How does an antibody hold a surface crowded with arginines and asparagines, where greasy footholds are few? That was the problem posed by a LytR/AlgR family response regulator transcription factor from an unclassified Flavihumibacter, a bacterial protein that may be represented here by only one of its domains. The site offered positive charge at R9, R33, R45 and R62, polar groups at N10, N11, N29, N30 and S28, a negative charge at E49, and a small hydrophobic area around Y31 and L43.

Target sequence: MQLHELYIRNNNRRYRVALEDILLVESSNNYCRIHTTAKKSHLVRRPLEDLADKLPAEAFIRIHKSYIIGRSHIQFFEGYNVQVNDKRLPIGRAYYNELMKSMVVF

The binder was an antibody Fv, a heavy-chain and a light-chain variable domain, whose binding loops are called CDRs. Residues are numbered sequentially along each chain.

Starting antibody: VH: EVQLLESGPELVRLGASVKVSCKASGYTFTEYLMYWVKQSHGKSLEWIGYILPENGDTSYNQKFKGKATLTVDKSSSTAFMHLNSLTSEDSAVYYCAREKISFKSPSYTDYWGQGTSVTVSS VL: DIVMTQAAPSVPVTPGESVSISCRSSKSLLSDQGNNSLYWFLQRPGQSPQLLIYRGSNRYSGVPDRFSGSGSGTAFTLRISKVEAEDVGVYYCMQDREDPFTFGGGTKLDVK

The two are predicted to dock like this:
């Protein structure tokens, strides 16, 4: 709830990644790639649901079985897609209705 | 053709160390996670840990922390496992195995080395 | 650690018959992406393990269709129909849902 960063293990070090710097997490199988604002990514061998359980819902939202995005980096939604930085990501069918309900639209 | 070629059998004394190598060929080394497995005589398989060749990240089975150290040399496409402070319980066959790192297709372990026999003599 | 249990340490079989090998896990291997992190390997005498089934039910390339995997969650089965003499060896299930990866104790297929 008051989490501000993750630590990612690399060669006996724990590298700090600020949550506000996380654009999105993509996954397949038991691998996740955490993409950051500094054009860096971090590969971790963890299922997406493990990261989903640790990331605060006020700052991150799961849009697909394979994607979690940082809410502060959302640019726009269009159809069944969302734009985050230079990436156009699909919104999964199981996630669409809750995502649409959560928006304040004028 | 994919090949994982492990180093030859080792006969070592109690308390010594051994370094087992696993040379990969026929594929892009950094596209696969490498992990190691111990098989003691007459027993099942025990996972030791993995290493991600791209960045050197490791994960170890708690049973082998302090015993095993995993490294890679990207320039030679070779993974290494160092075992220290050997006891008779370390006598086993040790395998390297690869797992595809993929975001487009299923990941699975499709190739194993031929195994390296380590015998610890008193 | 996730405990993988193969209750039968060996199974005798006659060539041409079918056999099923069971594997149970202490925790569900099903991800919320719908995939079971369960694999079947065969270790023939004197050889390293070789992959048969990945993700619970998918045959690896080149594996004969007499091998099939089924099950989900905590209970999995490898079925071998019309067993052949070269199917002799020890069959292991493995999970990679969590670190450490863990193997079942193995089931030896004793082909007469």
């Amino acid at each position: 709830m008051q989490l501000h960063e993750l630590y990612i293990r690399n060669n006996n070090r724990r590298y700090r990644v600020a949550l506000e710097d996380i654009l999105l997490v993509e996954s397949s199988n038991n691998y996740c790639r955490i993409h950051t604002t500094a054009k860096k990514s971090h590969l971790v061998r963890r299922p997406l649901e493990d990261l989903a359980d640790k990331l605060p819902a006020e700052a991150f939202i799961r849009i697909h079985k394979s994607y979690i995005i940082g809410r502060s980096h959302i640019q726009f939604f269009e159809g069944y897609n969302v734009q985050v930085n230079d990436k156009r990501l699909p919104i999964g069918r199981a996630y669409y209705n809750e995502l649409m309900k959560s928006m304040v639209v004028f | 053709e994919v090949q994982l070629l492990e180093s030859g059998p080792e006969l070592v004394r109690l308390g010594a160390s051994v370094k087992v190598s696993c040379k990969a060929s026929g594929y892009t080394f950094t596209e696969y996670l490498m992990y190691w497995v111990k098989q003691s005589h007459g027993k099942s398989l025990e996972w030791i840990g993995y290493i991600l060749p791209e960045n050197g990240d490791t994960s170890y089975n708690q049973k082998f922390k302090g015993k095993a150290t995993l490294t890679v040399d990207k320039s030679s496409s070779t993974a290494f496992m160092h075992l220290n402070s050997l006891t008779s319980e370390d006598s086993a066959v040790y395998y390297c195995a690869r797992e595809k790192i993929s975001f487009k297709s299923p990941s699975y372990t499709d190739y194993w080395g031929q195994g390296t026999s380590v015998t610890v003599s008193s | 650690d996730i405990v993988m249990t193969q209750a039968a340490p060996s199974v005798p079989v006659t060539p041409g018959e079918s056999v099923s090998i069971s594997c149970r896990s202490s925790k569900s291997l099903l991800s919320d992406q719908g995939n079971n992190s369960l694999y079947w390997f065969l270790q023939r005498p004197g050889q390293s393990p070789q992959l048969l089934i990945y993700r619970g039910s998918n045959r690896y390339s080149g594996v004969p269709d007499r091998f099939s995997g089924s099950g989900s969650g905590t209970a999995f089965t490898l079925r071998i129909s019309k067993v052949e003499a070269e199917d002799v060896g020890v069959y292991y299930c493995m999970q990679d849902r969590e670190d450490p990866f863990t193997f079942g104790g193995g089931t030896k297929l004793d082909v007469k």

In the starting model, heavy-chain F103 lay across the target from E26 to L43, while heavy-chain E99 and light-chain D96 each paired with target R45. Each design below changed one or two residues of the parent, meaning the best design so far. Everything described here, structures and effects alike, is a plausible model prediction that no experiment has checked.

## Design 1: heavy-chain Y50F and G56S

Both substitutions sat in CDR-H2, and together they were predicted to weaken binding, so the parent stayed as it was. Y50 had rested against target R45, and F50 still did. G56 had only grazed target N11, as did S56. The visible contacts therefore do not explain the loss. Y50F removed a polar hydroxyl, which may have mattered, but the pair cannot be separated.

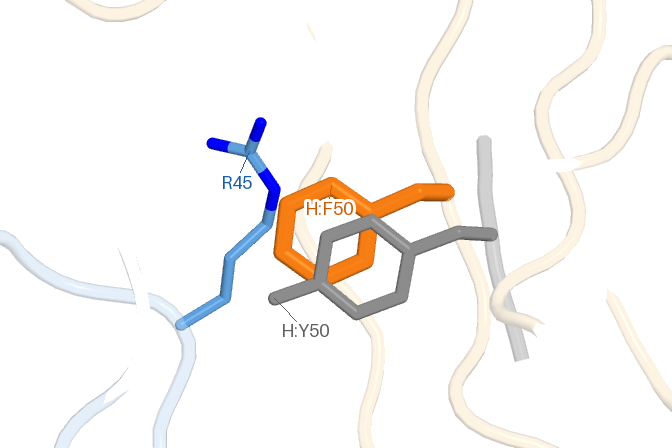
Close-up of heavy-chain Y50F, with the old side chain gray, the new one orange and target R45 blue. Only one of the repeated predictions is pictured each time, with dashes for its possible hydrogen bonds; the text counts only contacts that most of the models share.

## Design 2: heavy-chain I101W and light-chain F101L

This pair, one substitution in CDR-H3 and one in CDR-L3, was predicted to be severely damaging, and the parent was kept. Heavy-chain I101 had packed against target Y31 and L43, and light-chain F101 against target R45. With both changed, the model could not settle on a reliable placement, so there were no new contacts to interpret. Tryptophan's bulk may have been too much for the space isoleucine filled, but the light-chain change could equally have contributed.

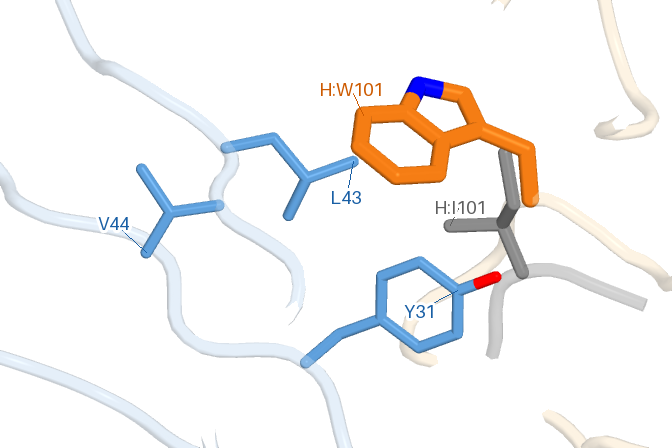
Close-up of heavy-chain I101W, with target Y31, L43 and V44 in blue.

## Design 3: heavy-chain S107N

Predicted binding was improved by this CDR-H3 substitution, and S107N was carried into a new parent. S107 had touched target N29 and hydrogen-bonded to it through its backbone. N107 instead hydrogen-bonded to target S28 and packed on target Y31. Elsewhere, heavy-chain E54 came to rest on target L43. Asparagine is larger than serine and still polar, which probably let it reach both neighbors.

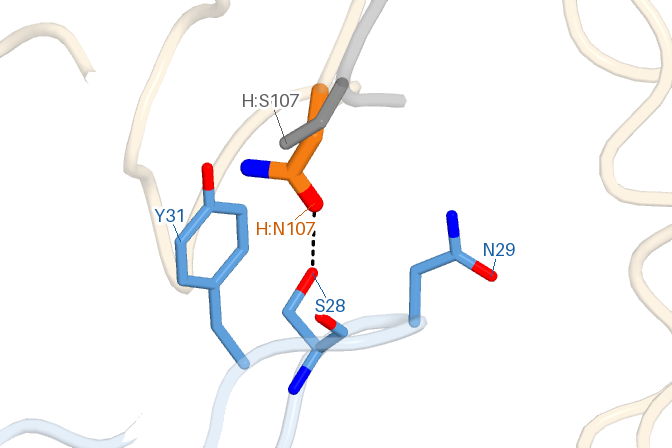
Close-up of heavy-chain S107N, with target S28, N29 and Y31 in blue.

## Design 4: heavy-chain S105A

Predicted affinity was essentially unchanged by this substitution in CDR-H3, and the parent was retained. S105 had come only marginally near target S28, and A105 did the same. Around it, light-chain S37 and D96 gained hydrogen bonds to target N30 and R45, while heavy-chain E54 and N55 lost their contacts with target L43. With so little contact at position 105 itself, dropping a hydroxyl there probably cost little.

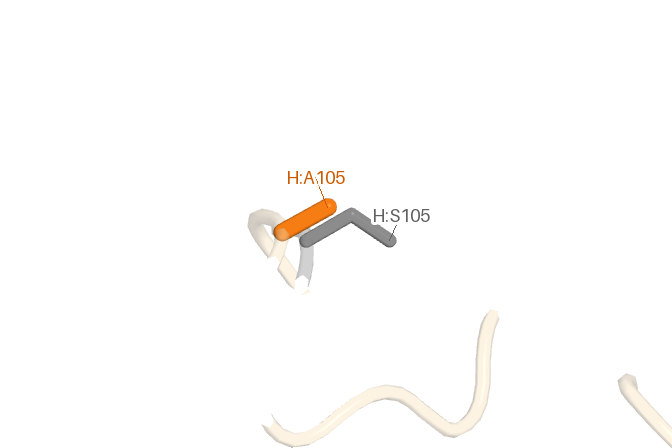
Close-up of heavy-chain S105A, where no target residue is close enough to be drawn.

## Design 5: light-chain Q33H and S37E

Together, these two CDR-L1 substitutions were predicted to weaken binding, leaving the parent in place. Q33 had hydrogen-bonded to target S27 and to the backbone of target N29 and K65. H33 kept the bond to S27, added one to target S66 and packed more widely, but lost both backbone bonds. S37 had been at the edge of target N29 and N30, and E37 stayed near N29 alone. Losing glutamine's polar amide may have hurt, though the added negative charge at 37 could also be responsible.

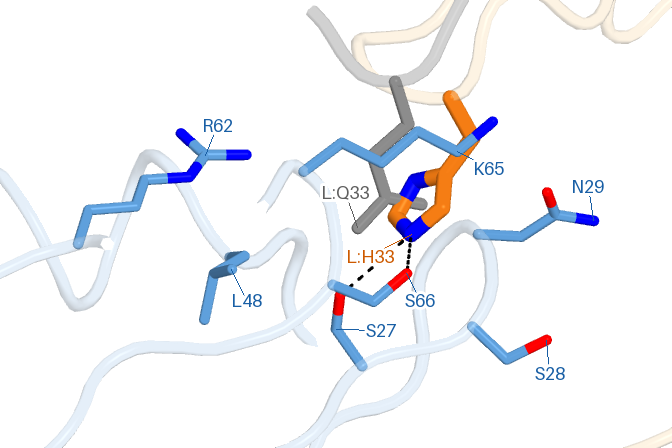
Close-up of light-chain Q33H, with target S27, S28, N29, L48, R62, K65 and S66 in blue.

## Design 6: light-chain R55P

This CDR-L2 substitution was predicted to be tolerated, with no real change, so it was not carried forward. In the parent, R55 had only skimmed target S28 and N29, and P55 made no steady contact at all. Arginine's charge had no acidic partner on the target here, which may be why its removal mattered so little.

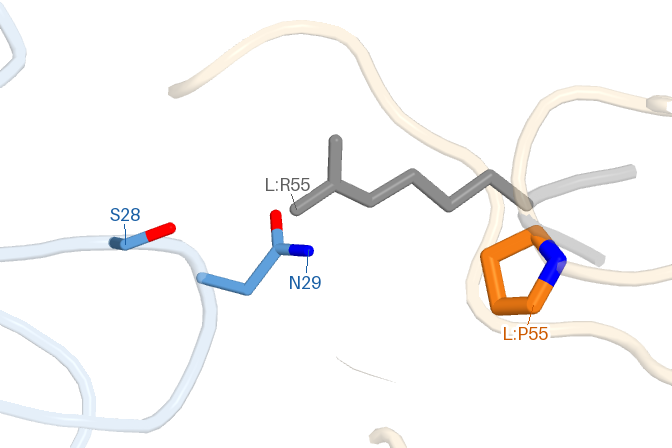
Close-up of light-chain R55P, with target S28 and N29 in blue.

## Design 7: light-chain D99R

Swapping an acid for a base in CDR-L3 was predicted to destabilize the complex, and the parent stood. D99 had been loosely placed near target R45. R99 hydrogen-bonded to the backbone of R45 and packed on target R46, but that put two positive charges side by side. Heavy-chain E54 also lost its salt bridge with target R33. Repulsion between like charges is the likeliest reason for the setback.

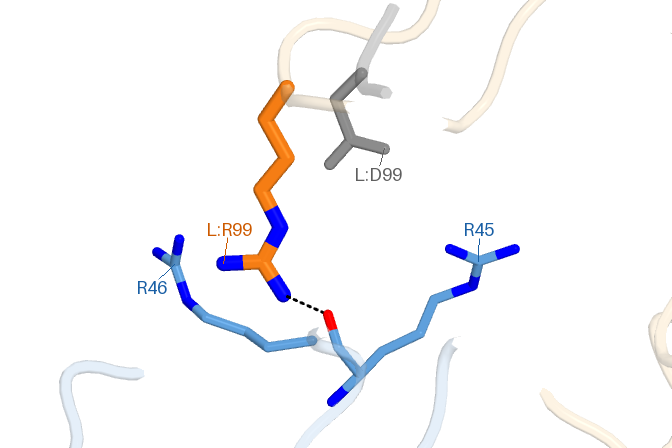
Close-up of light-chain D99R, with target R45 and R46 in blue.

## Design 8: heavy-chain S105V

Here CDR-H3 position 105 received a larger, greasy side chain, and predicted binding was again about the same, so the parent was unchanged. Like S105, V105 came no more than marginally close to target S28. Alanine had given the same result, which suggests that this position sits too far from the target for its side chain to count for much.

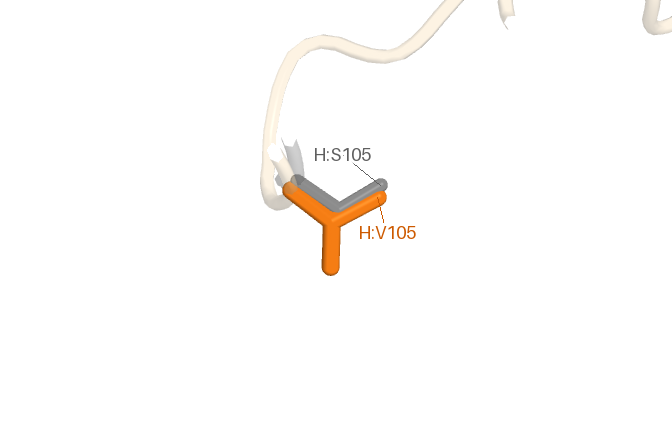
Close-up of heavy-chain S105V, where no target residue is close enough to be drawn.

## Design 9: heavy-chain G56D

This single CDR-H2 substitution was predicted to strengthen binding by a large margin, and G56D joined S107N in the new parent. G56 had scarcely met target N11, whereas D56 hydrogen-bonded to it through its backbone. Next door, heavy-chain D57 now packed on target N10 and hydrogen-bonded to the backbone of N11, and N55 exchanged its earlier contacts for a backbone hydrogen bond to N10. A polar, charged residue plausibly suits this asparagine-rich stretch better than glycine, although the aspartate side chain itself showed no direct contact.

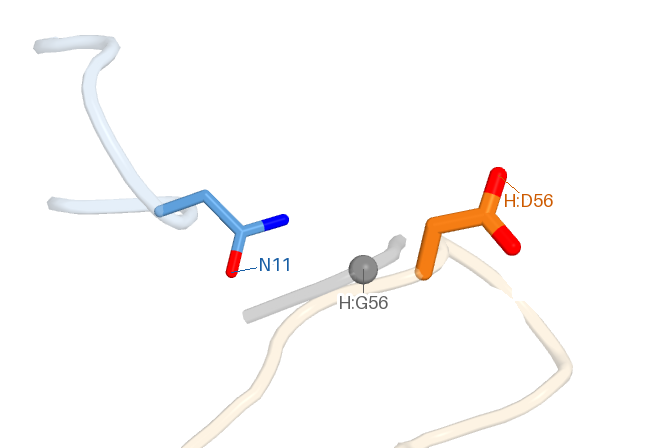
Close-up of heavy-chain G56D, with target N11 in blue.

## Design 10: light-chain F101W

Exchanging one aromatic for another in CDR-L3 left predicted affinity about level, and the parent was kept. F101 had packed on target R45, and W101 did likewise. Both offer a flat aromatic face to the arginine, which probably explains why the switch was neutral.

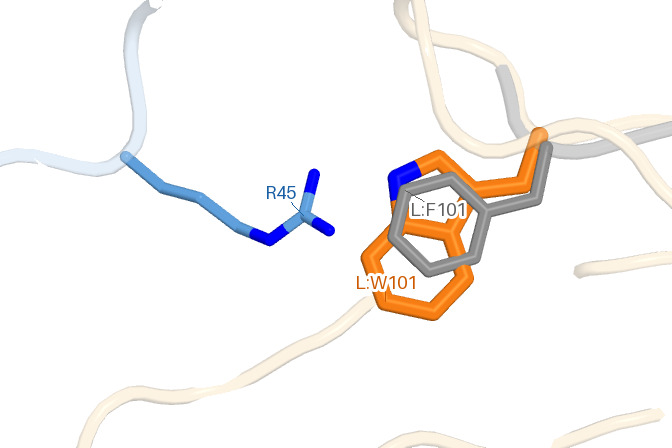
Close-up of light-chain F101W, with target R45 in blue.

## Design 11: heavy-chain Y50N

Replacing this CDR-H2 tyrosine with asparagine was predicted to be highly damaging, and the parent remained. Y50 had packed on target R45, but with N50 the model found no dependable arrangement of the complex. Asparagine is smaller and has no ring, so the likely loss was the aromatic surface beneath the arginine.

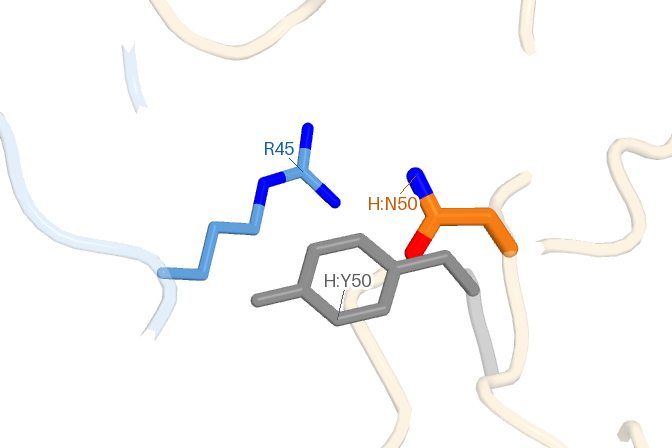
Close-up of heavy-chain Y50N, with target R45 in blue.

## Design 12: heavy-chain S102T

Predicted binding was reduced by this small change in CDR-H3, so the parent was not replaced. S102 had hydrogen-bonded to target S28 through its backbone, and T102 kept that bond. The contacts do not account for the loss. Threonine's extra bulk may have been unwelcome, but that is only a guess.

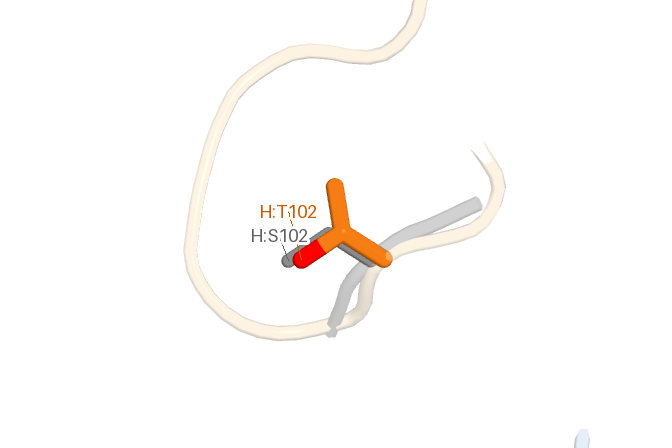
Close-up of heavy-chain S102T, where no target residue is close enough to be drawn.

## Design 13: light-chain S31G

Trimming this CDR-L1 side chain away was predicted to be tolerated, with no meaningful change, and the parent was kept. S31 had lightly approached target N29 and E49, and G31 remained only near E49. There was little contact to lose.

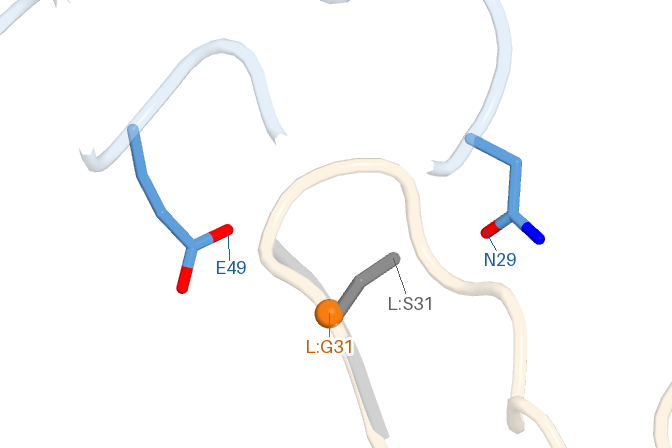
Close-up of light-chain S31G, with target N29 and E49 in blue.

## Design 14: light-chain D32E

Lengthening this acid in CDR-L1 produced no clear shift in predicted affinity, and the parent carried on. D32 had formed a salt bridge with target R62 and a backbone hydrogen bond to target E49, despite the like charge there. E32 lost both, yet still packed on E49. Meanwhile, light-chain D99 gained a salt bridge with target R45, which may have offset the loss.

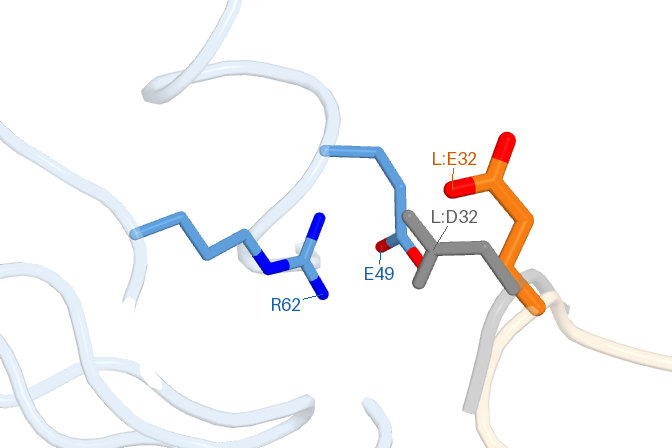
Close-up of light-chain D32E, with target E49 and R62 in blue.

## Design 15: light-chain R55L and F101W

Combining a CDR-L2 change with a CDR-L3 change was predicted to be advantageous, and both substitutions entered the new parent. L55 hovered near target N29, much as R55 had near S28 and N29, while W101 packed on target R45 as F101 had. F101W alone had been neutral, so the gain came from R55L or from the two together. The contacts do not say which, or why.

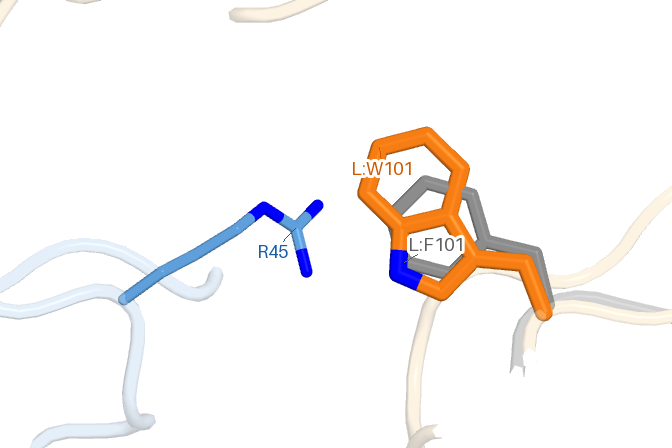
Close-up of light-chain F101W, with target R45 in blue.

## Design 16: heavy-chain D57T

This CDR-H2 substitution was predicted to weaken binding, so the parent held. D57 had packed on target N10 and hydrogen-bonded to the backbone of N11. T57 merely brushed R9, N10 and N11, and its neighbor T58 lost its hydrogen bonds to N11. Threonine carries no charge and is a poorer polar partner here, which probably contributed.

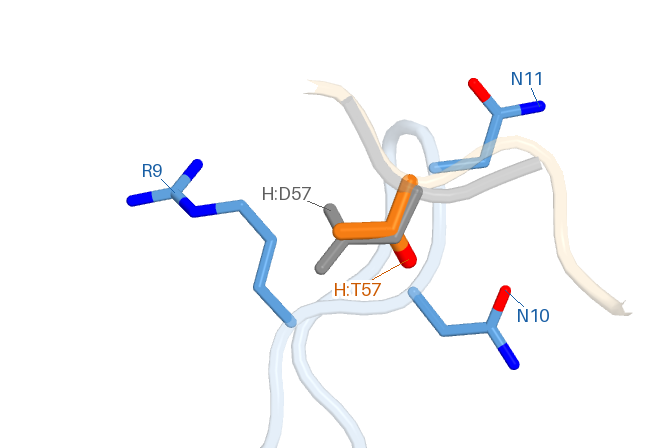
Close-up of heavy-chain D57T, with target R9, N10 and N11 in blue.

## Design 17: heavy-chain F103H and light-chain S31H

The pair, in CDR-H3 and CDR-L1, was predicted to destabilize the complex severely, and the parent was unchanged. F103 had packed on target E26, S27, S28, Y31, C32, R33 and L43. H103 hydrogen-bonded to E26 and R33 but packed only on E26, Y31 and R33. H31 gained contacts with target N29, N30 and P47. Heavy-chain E54 also lost its salt bridge with target R33. Histidine's smaller, more polar ring may fill this area poorly, though the contribution of S31H was not isolated.

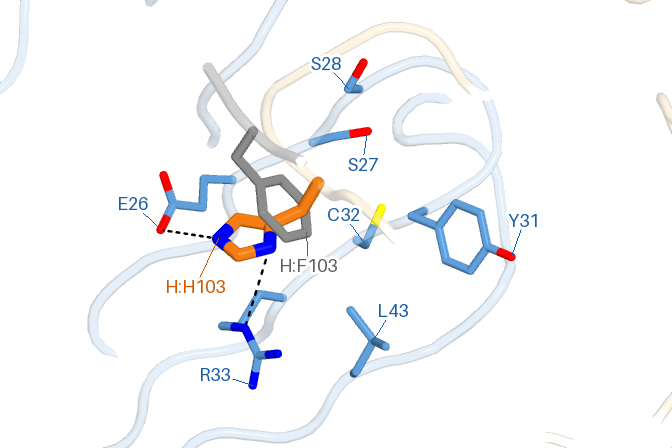
Close-up of heavy-chain F103H, with target E26, S27, S28, Y31, C32, R33 and L43 in blue.

## The final design

The best design was the parent set by Design 15, carrying heavy-chain G56D and S107N with light-chain R55L and F101W. Its predicted binding was far stronger than that of the starting antibody.

Final antibody: VH: EVQLLESGPELVRLGASVKVSCKASGYTFTEYLMYWVKQSHGKSLEWIGYILPENDDTSYNQKFKGKATLTVDKSSSTAFMHLNSLTSEDSAVYYCAREKISFKSPNYTDYWGQGTSVTVSS VL: DIVMTQAAPSVPVTPGESVSISCRSSKSLLSDQGNNSLYWFLQRPGQSPQLLIYLGSNRYSGVPDRFSGSGSGTAFTLRISKVEAEDVGVYYCMQDREDPWTFGGGTKLDVK

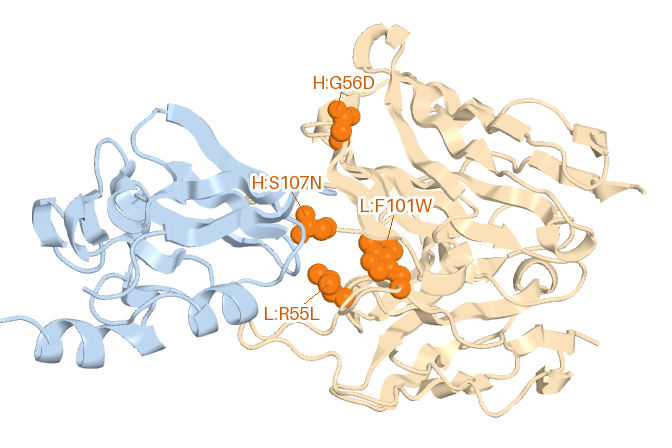
The whole final complex, with the target pale blue, the binder pale orange and the side chains that differ from the start shown as orange spheres.

## What this target wants from a binder

The predictions favor an aromatic residue wherever the binder meets target R45. Heavy-chain position 50 needs its ring, since asparagine there was severely damaging, and tyrosine is the safer choice because phenylalanine was tried only in a losing pair. Light-chain position 101 accepts phenylalanine or tryptophan. Near the same arginine, light-chain position 99 should not be made positive.

Around target N10 and N11, they favor aspartate at heavy-chain 56 and 57. At heavy-chain 107, asparagine is preferred to serine beside target S28 and Y31, while serine should stay at 102.

Heavy-chain F103 and I101 cover the hydrophobic area around target Y31 and L43. Keeping both is prudent, though each was changed only alongside another residue. The same caution applies to light-chain Q33. Light-chain position 32 took either acid.

Heavy-chain 105 and light-chain 31 have room for small changes, as neither alanine nor valine at the first, nor glycine at the second, mattered. Light-chain 55 does not need its arginine, and leucine there is promising but unproven on its own.